Nanobody design against Peptidase M23

The starting design was a 120-residue nanobody (VHH) with no reliably predicted position on its target, Peptidase M23 from unclassified Bacteroidota. All structures here were computed, and each verdict on binding came from those models rather than from measurement.

Target sequence: MITTLSLFGLTANAQQEKGNLESARKDIASAKADLKQAKKDSIAEYRQFRTESLTTISENNQKIEALRTKKAEKDNAATESFNNKVKSLKAQNALLRESVNNYRADGNTNWVVFKREWNKQLNALQQSFNESRYE

Starting nanobody: EVQLVESGGGLVQPGGSLRLSCTTSTSISFVKSEGWYRQAPGKQRELVASIPLFTRKNYADSMKGRFTISRDNARNTVFLEMNNLTTEDTAVYYCNANIVIPNSGLYDYWGQGTQVTVSS

Modelled complex:
């Protein structure tokens, strides 16, 4: 009786601990799979963002060159101030290209922060372009 | 006008630690990179560490594992944590920032330099 009760009690505890361990192991495996999928989704978002960003960067370059051409047609010569503005716009656009091409998911910046800061820099370039266009 | 203000240099014993700081005078939208260089007497200025805005940090090979560069964007401050210092680390340390100035261009800016002396 005592040995049988001890065996049943021990067996029941062991089966519960085994079930608890298997549930924990399953939860950990599910969390690892979710993390792996989230990383794949971030890579896919980056690739699409890069493609769209490179298109925008190309459009920015075309606008900057059109600005130079329009100025030359009106004034026959560009001023030092205007040339510096064009140089700055080109440098800003080049930085956007360099950063989007060099982003690494395991680098200093996660994807959400990178995208936010990149878009802030794009907005700053657009403001600089608009200011240069009205001169 | 962009100014880099350095602090944290000084005299330290071998095996000791120092933390250098470099604060930019204004918030700057287009920072390509920031970093630390050093120049020992009779030597050329050499890269210690750099932190590009969006990519991996860079360290000179001899500094890996001993030095850490970091940035506090809210304070516009870049730090260099230097550990396990030796007499070979004695130099003037310069903060550097590579910045696009709107309506002007891309420029390198340098701090005044801060002396680090590792001596018994």
């Amino acid at each position: 009786m005592i040995t049988t009760l001890s065996l049943f009690g021990l067996t029941a505890n062991a089966q519960q601990e085994k079930g608890n361990l298997e549930s924990a192991r399953k939860d950990i495996a599910s969390a690892k799979a979710d993390l792996k999928q989230a990383k794949k989704d971030s890579i896919a978002e980056y690739r699409q963002f890069r493609t769209e960003s490179l298109t925008t960067i190309s459009e920015n370059n075309q606008k900057i060159e059109a600005l130079r051409t329009k100025k030359a047609e009106k004034d026959n010569a560009a001023t030092e101030s205007f040339n510096n503005k064009v140089k700055s716009l080109k440098a800003q656009n080049a930085l956007l290209r360099e950063s989007v091409n060099n982003y690494r998911a395991d680098g200093n910046t996660n994807w959400v922060v990178f995208k936010r800061e990149w878009n802030k820099q794009l907005n700053a370039l657009q403001q600089s372009f608009n200011e240069s266009r009205y001169e | 006008e962009v100014q880099l203000v350095e602090s944290g240099g000084g005299l330290v014993q071998p095996g000791g630690s120092l933390r250098l700081s470099c604060t930019t005078s204004t918030s700057i939208s287009f920072v390509k990179s920031e970093g630390w260089y050093r120049q020992a007497p009779g030597k050329q200025r050499e890269l210690v560490a750099s932190i590009p805005l969006f990519t991996r940090k860079n360290y000179a090979d001899s500094m890996k594992g001993r030095f850490t560069i970091s940035r506090d964007n809210a304070r516009n401050t870049v730090f260099l944590e230097m550990n396990n210092l030796t007499t070979e680390d004695t130099a003037v340390y310069y903060c550097n920032a590579n910045i696009v100035i709107p309506n002007s261009g891309l420029y390198d800016y340098w701090g005044q330099g801060t002396q680090v002396t590792v001596s018994s």

Residues are numbered sequentially along each chain, not by an antibody scheme. Each candidate was compared with the parent, meaning the best design up to that point.

The first candidate changed Leu53 to Asn in CDR2 and Leu106 to Tyr in CDR3. Neither leucine had assignable contacts. The predicted affinity of the pair trailed that of the parent. The nanobody still lacked a settled position, so the structure offered no explanation.

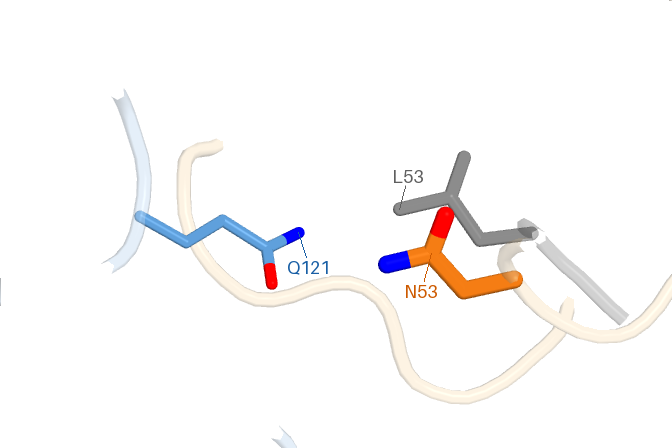
Leu53 to Asn near target Gln121, with the old side chain gray, the new one orange and target residues blue. Only one of the repeated predictions is pictured each time, with dashes for its possible hydrogen bonds; the text goes by what most predictions agree on, which may be fewer bonds.

Next, Lys57 in CDR2, also without known partners, was changed to Arg. Predicted binding held about level, and the parent stayed. The swap preserved the positive charge, and the placement remained uncertain.

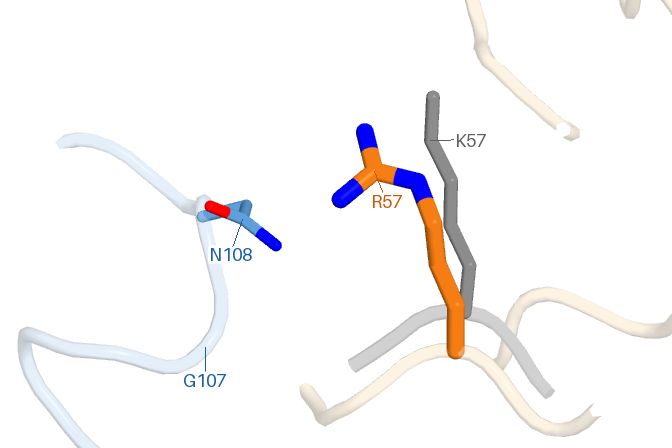
Lys57 to Arg, with target Gly107 and Asn108.

Thr55 to Ile replaced a small polar CDR2 residue whose contacts were likewise undefined. Once it was made, the modelled interaction was preserved much as in the parent. The added hydrophobic bulk brought no clear pose and was not kept.

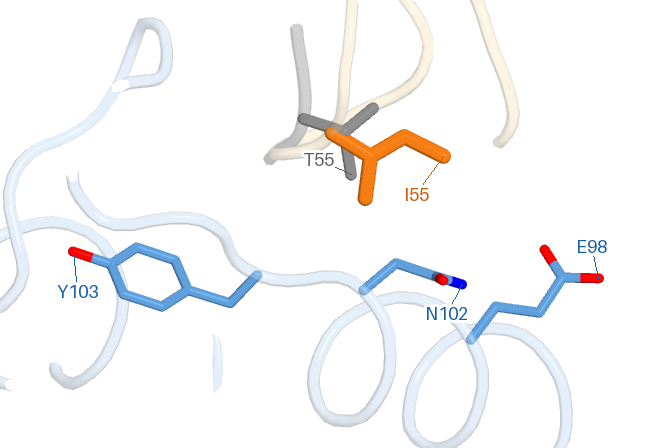
Thr55 to Ile, with target Glu98, Asn102 and Tyr103.

Arg56 to Trp in CDR2 and Asn103 to Tyr in CDR3 put aromatic rings in place of polar residues with no established partners. Following these changes, the target was expected to be bound worse than by the parent. Without a trustworthy pose, the cause stayed unknown.

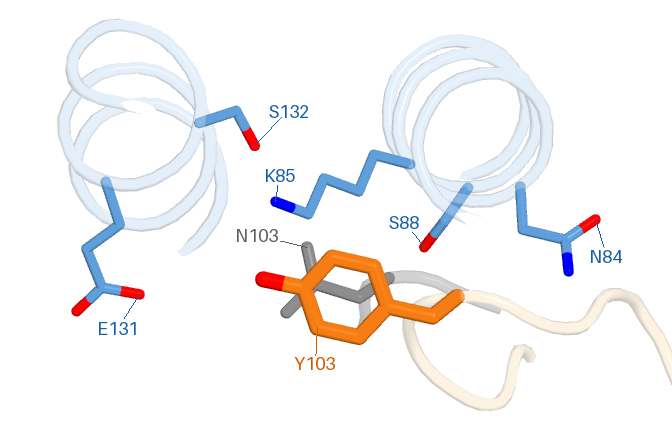
Asn103 to Tyr, with target Asn84, Lys85, Ser88, Glu131 and Ser132.

Phe30 to Leu in CDR1 came with Val100 to Glu in CDR3, again at positions with unresolved contacts. The computed call was worse. Shrinking one hydrophobic side chain and charging another may have removed useful surface, but the model was too uncertain to show it.

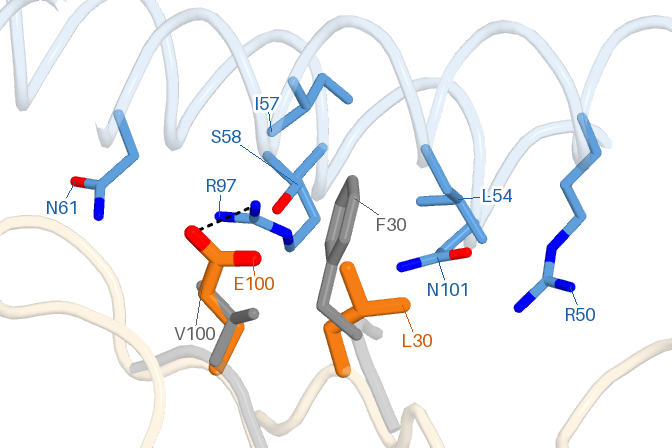
Phe30 to Leu and Val100 to Glu, with the old binder laid onto the new pose, near target residues including Leu54, Ile57 and Arg97.

Leu53 to Asn was then tried alone, still on the unplaced starting design. Set against the parent, this variant was predicted to bind tighter, and it became the new parent. The nanobody now took a definite position, with Asn53 grazing target Leu95, Ser99 and Gln121. An amide probably suited this partly polar spot better than leucine did. The result also pointed to Leu106 to Tyr as the liability in the first candidate.

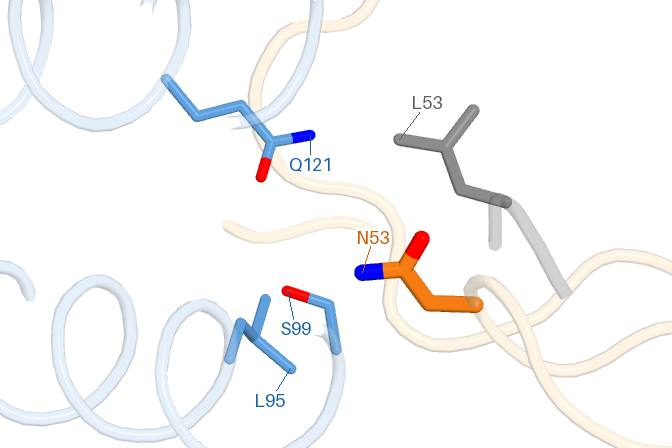
Leu53 to Asn, with target Leu95, Ser99 and Gln121.

Asn103 to Thr altered a CDR3 residue that lay against target Lys85 and made a backbone hydrogen bond to target Ser88. The affinity predicted with Thr fell below the parent's, and the pose became unreliable again. Threonine branches close to the backbone and may have disfavored the loop shape behind those contacts.

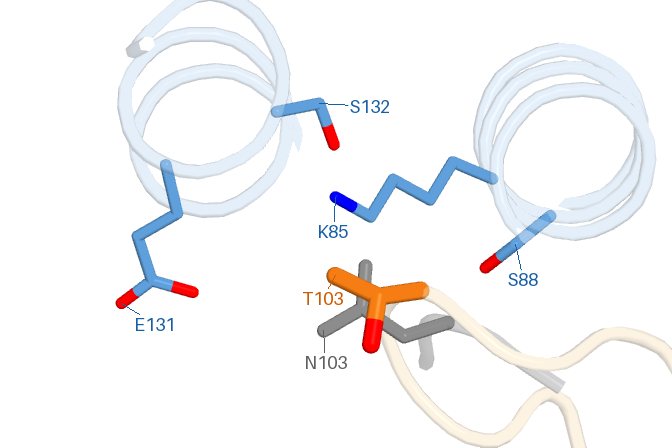
Asn103 to Thr, with target Lys85, Ser88, Glu131 and Ser132.

Ser27 to Arg in CDR1 was paired with Val100 to Leu. Ser27 had no consistent partner, while Val100 rested on target Ala91. Predicted binding worsened, and the nanobody lost its defined position. Leucine may have fitted poorly against the helix, although the new arginine could equally have been responsible.

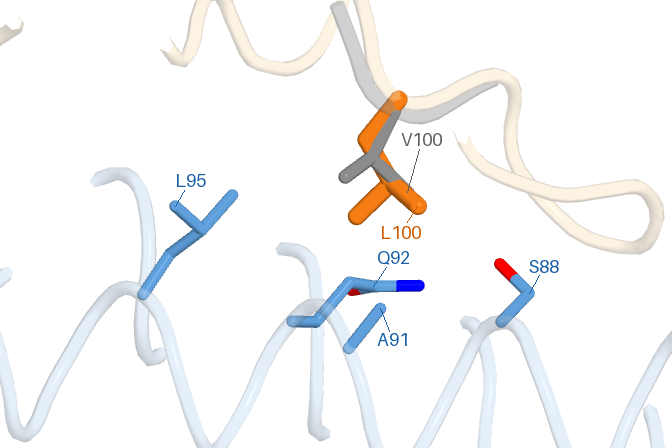
Val100 to Leu, with target Ser88, Ala91, Gln92 and Leu95.

Another candidate combined Ser29 to Arg in CDR1 with Phe54 to Val in CDR2. Ser29 made a backbone hydrogen bond to target Gln121, and Phe54 nestled among target Ser99, Thr109, Phe114 and Glu117. Once both changes were made, the modelled interaction was undermined, and no dependable pose remained. Loss of the broad aromatic contact was a plausible cause, but neither change was tested alone.

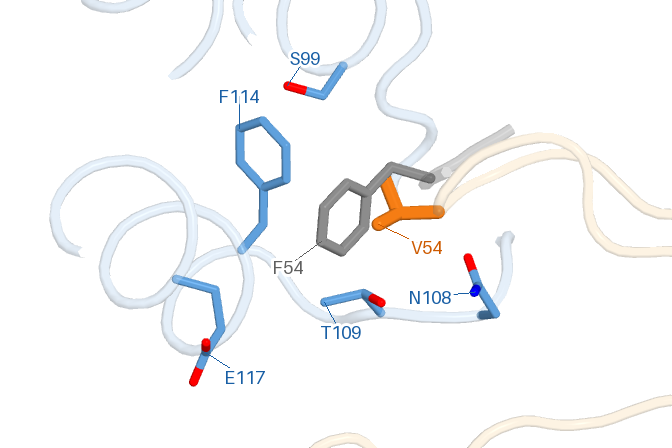
Phe54 to Val, with the variant laid onto the earlier design's pose, beside target Ser99, Thr109, Phe114 and Glu117.

Ile101 to Gly removed the side chain of a CDR3 residue that engaged target Ser88 through a backbone hydrogen bond. Following this change, the target was predicted to be bound far better, and the candidate became the parent. Gly101 kept the bond, while binder Pro102 gained a backbone hydrogen bond to the same serine and Val100 settled against it. Binder Asn103 let go of target Lys85 and Ser88, and Lys32 in CDR1 formed a salt bridge with target Glu98. Glycine's flexibility probably let the loop reseat along the helix.

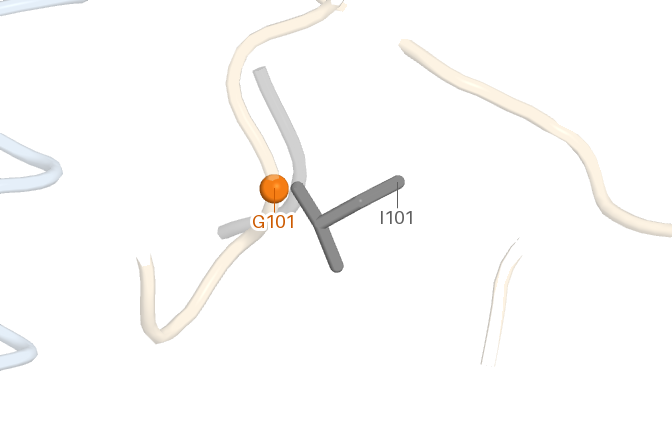
Ile101 to Gly, with no target residue close enough to be drawn.

Lys32 to Arg was made together with Asn58 to Lys in CDR2. Lys32 touched target Leu95 besides pairing with Glu98, whereas Asn58 had no stable contact. The prediction came out better, and both changes were carried forward. Arg32 retained the lysine's contacts and also lay against Glu98, while Lys58 found no steady partner. Elsewhere, binder Thr55 gained a backbone hydrogen bond to target Asn108, binder Lys57 leaned on that residue, and binder Arg56 formed a salt bridge with target Asp106. The benefit could have come from arginine's broad charged group, a shift in CDR2, or both.

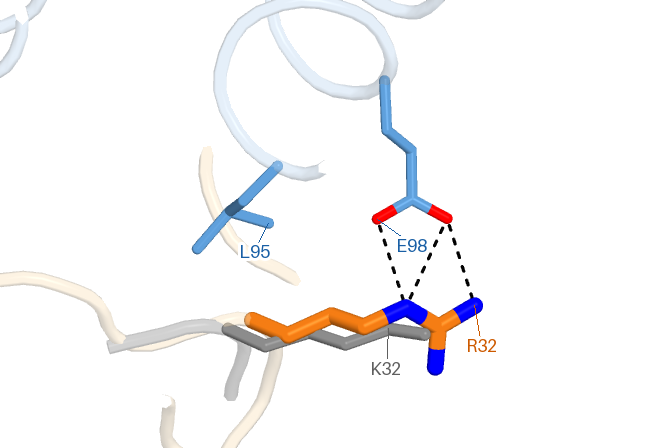
Lys32 to Arg, with target Leu95 and Glu98.

Glu34 to Met changed a CDR1 residue with no persistent target contact. Versus the parent, the variant was predicted to bind far more weakly. Met34 did not engage the target either. Binder Thr55 lost its bond to target Asn108, and binder Phe30 reached target Leu125. These small shifts did not explain so large a drop; the glutamate may have supported the binding loops indirectly.

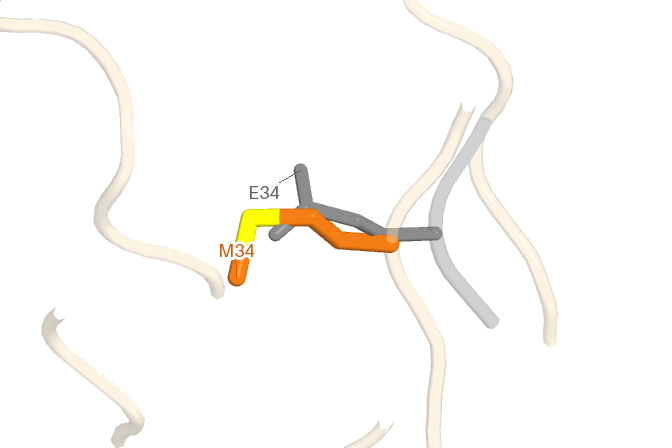
Glu34 to Met, with no target residue near enough to show.

Pro52 to Lys in CDR2 came with Tyr107 to Ser in CDR3. Pro52 made a backbone hydrogen bond to target Asn108, and Tyr107 had no regular partner. The computed affinity exceeded the parent's, so both were kept. Lys52 only brushed target Glu98 and Asn102, but binder Asn53 now sat against target Ser99 and hydrogen bonded to it, and Phe30 met target Leu125. In exchange, binder Phe54 left Ser99, and the Thr55 bond to Asn108 and Arg56 bridge to Asp106 disappeared. Removing proline may have let CDR2 rearrange, though a contribution from Ser107 could not be excluded.

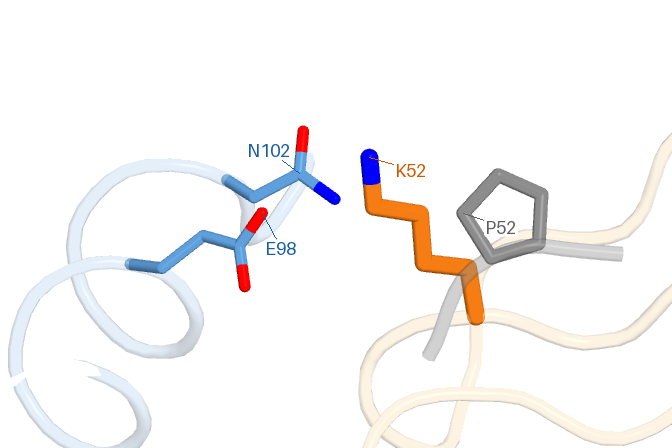
Pro52 to Lys, with target Glu98 and Asn102.

Asn53 to Leu restored the original residue where the asparagine now touched and hydrogen bonded to target Ser99 and Asn102. Modelled binding worsened. Leu53 rested against target Glu98 and Ser99, but its side chain could not form hydrogen bonds, which likely accounted for the loss.

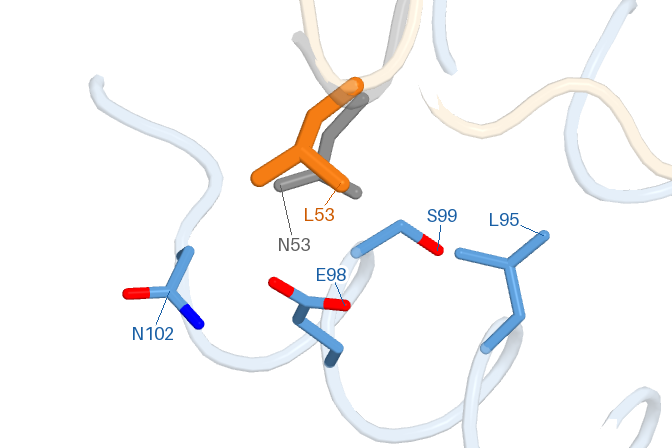
Asn53 to Leu, with target Leu95, Glu98, Ser99 and Asn102.

Asn53 to Ile replaced the same amide, this time alongside Arg56 to Gly. Arg56 hydrogen bonded to the side chain and backbone of target Asn102 and lay against target Arg104 despite their like charges. With both in place, the predicted interaction was weakened. Ile53 touched target Ser99 and Phe114, and Gly56 made a backbone hydrogen bond to target Asn108. Binder Val100 and Leu106 also gained packing on target Leu95. These contacts apparently did not repay the lost bonds to Ser99 and Asn102.

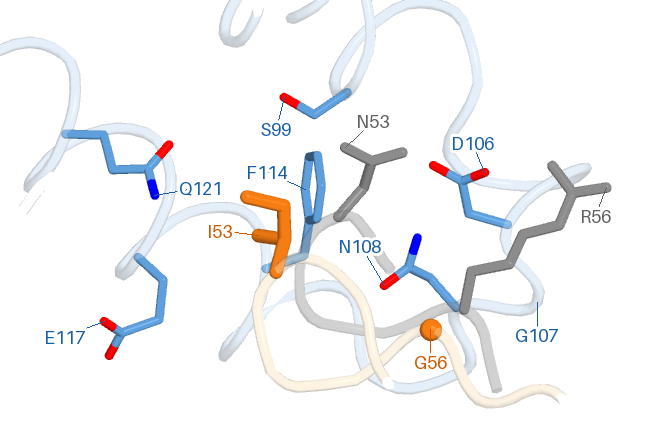
Asn53 to Ile and Arg56 to Gly, with target residues including Ser99, Asn108 and Phe114.

Arg32 to Asn was combined with Pro102 to Glu. Arg32 lay across target Leu95 and Glu98, forming a salt bridge with the latter, and Pro102 had its backbone bond to target Ser88. Following these changes, the target was expected to be bound worse than by the parent. Glu102 kept the backbone bond, but Asn32 touched only Leu95. Binder Asn53 lost its hydrogen bonds, while Thr55 picked up target Val113. The missing salt bridge and hydrogen bonds probably mattered, though the two changes were not separated.

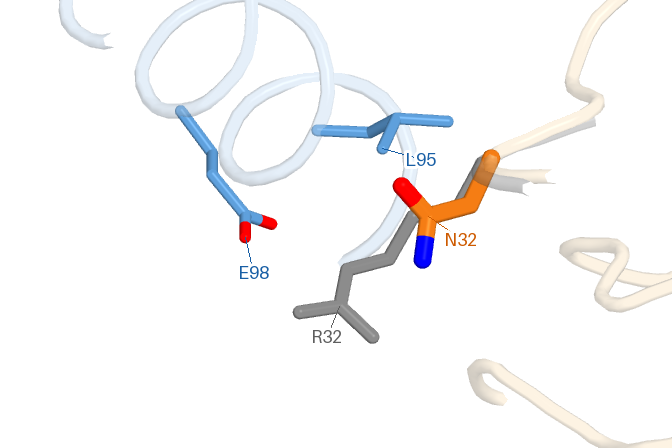
Arg32 to Asn, with target Leu95 and Glu98.

The best design overall carried Lys32 to Arg, Pro52 to Lys, Leu53 to Asn, Asn58 to Lys, Ile101 to Gly and Tyr107 to Ser. It was predicted to bind far better than the start, through a confidently modelled interface.

Final nanobody: EVQLVESGGGLVQPGGSLRLSCTTSTSISFVRSEGWYRQAPGKQRELVASIKNFTRKKYADSMKGRFTISRDNARNTVFLEMNNLTTEDTAVYYCNANIVGPNSGLSDYWGQGTQVTVSS

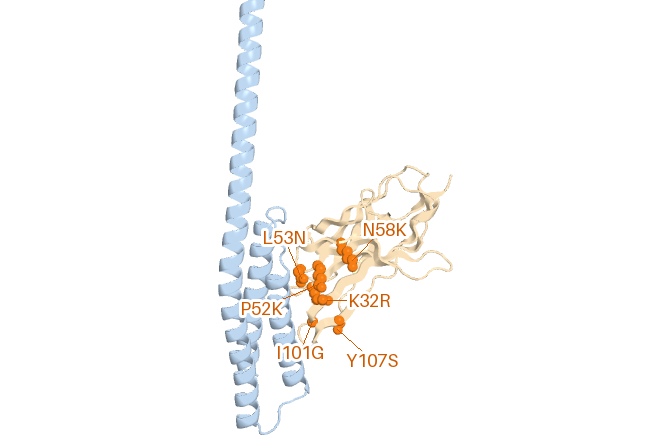
The whole final complex, with the target pale blue, the binder pale orange and side chains that differ from the start as orange spheres.

The predictions favored a binder that met this largely helical site with all three CDRs. Aromatic residues supplied the broad packing: Phe30 on target Gln92, Leu95, Gln121, Ala124 and Leu125, and Phe54 on target Phe114, Glu117, Trp118 and Gln121. Around them, the preferred design had a long positive side chain at 32 for target Glu98, a small amide at 53 for target Ser99 and Asn102, and Arg56 bonding to Asn102. In CDR3 it had a compact Val100 against target Ala91 and Gln92, and glycine at 101, with the backbone bonding to target Ser88.

The predictions disfavored Leu at binder position 53, Thr at 103, Tyr at 106 alongside Asn53, and especially Met in place of Glu34, even though that residue made no steady contact. Smaller side chains at 30, 32, 54 or 56 and replacements of Val100 also appeared only in poorer candidates, but always with a second change, so those warnings were less certain.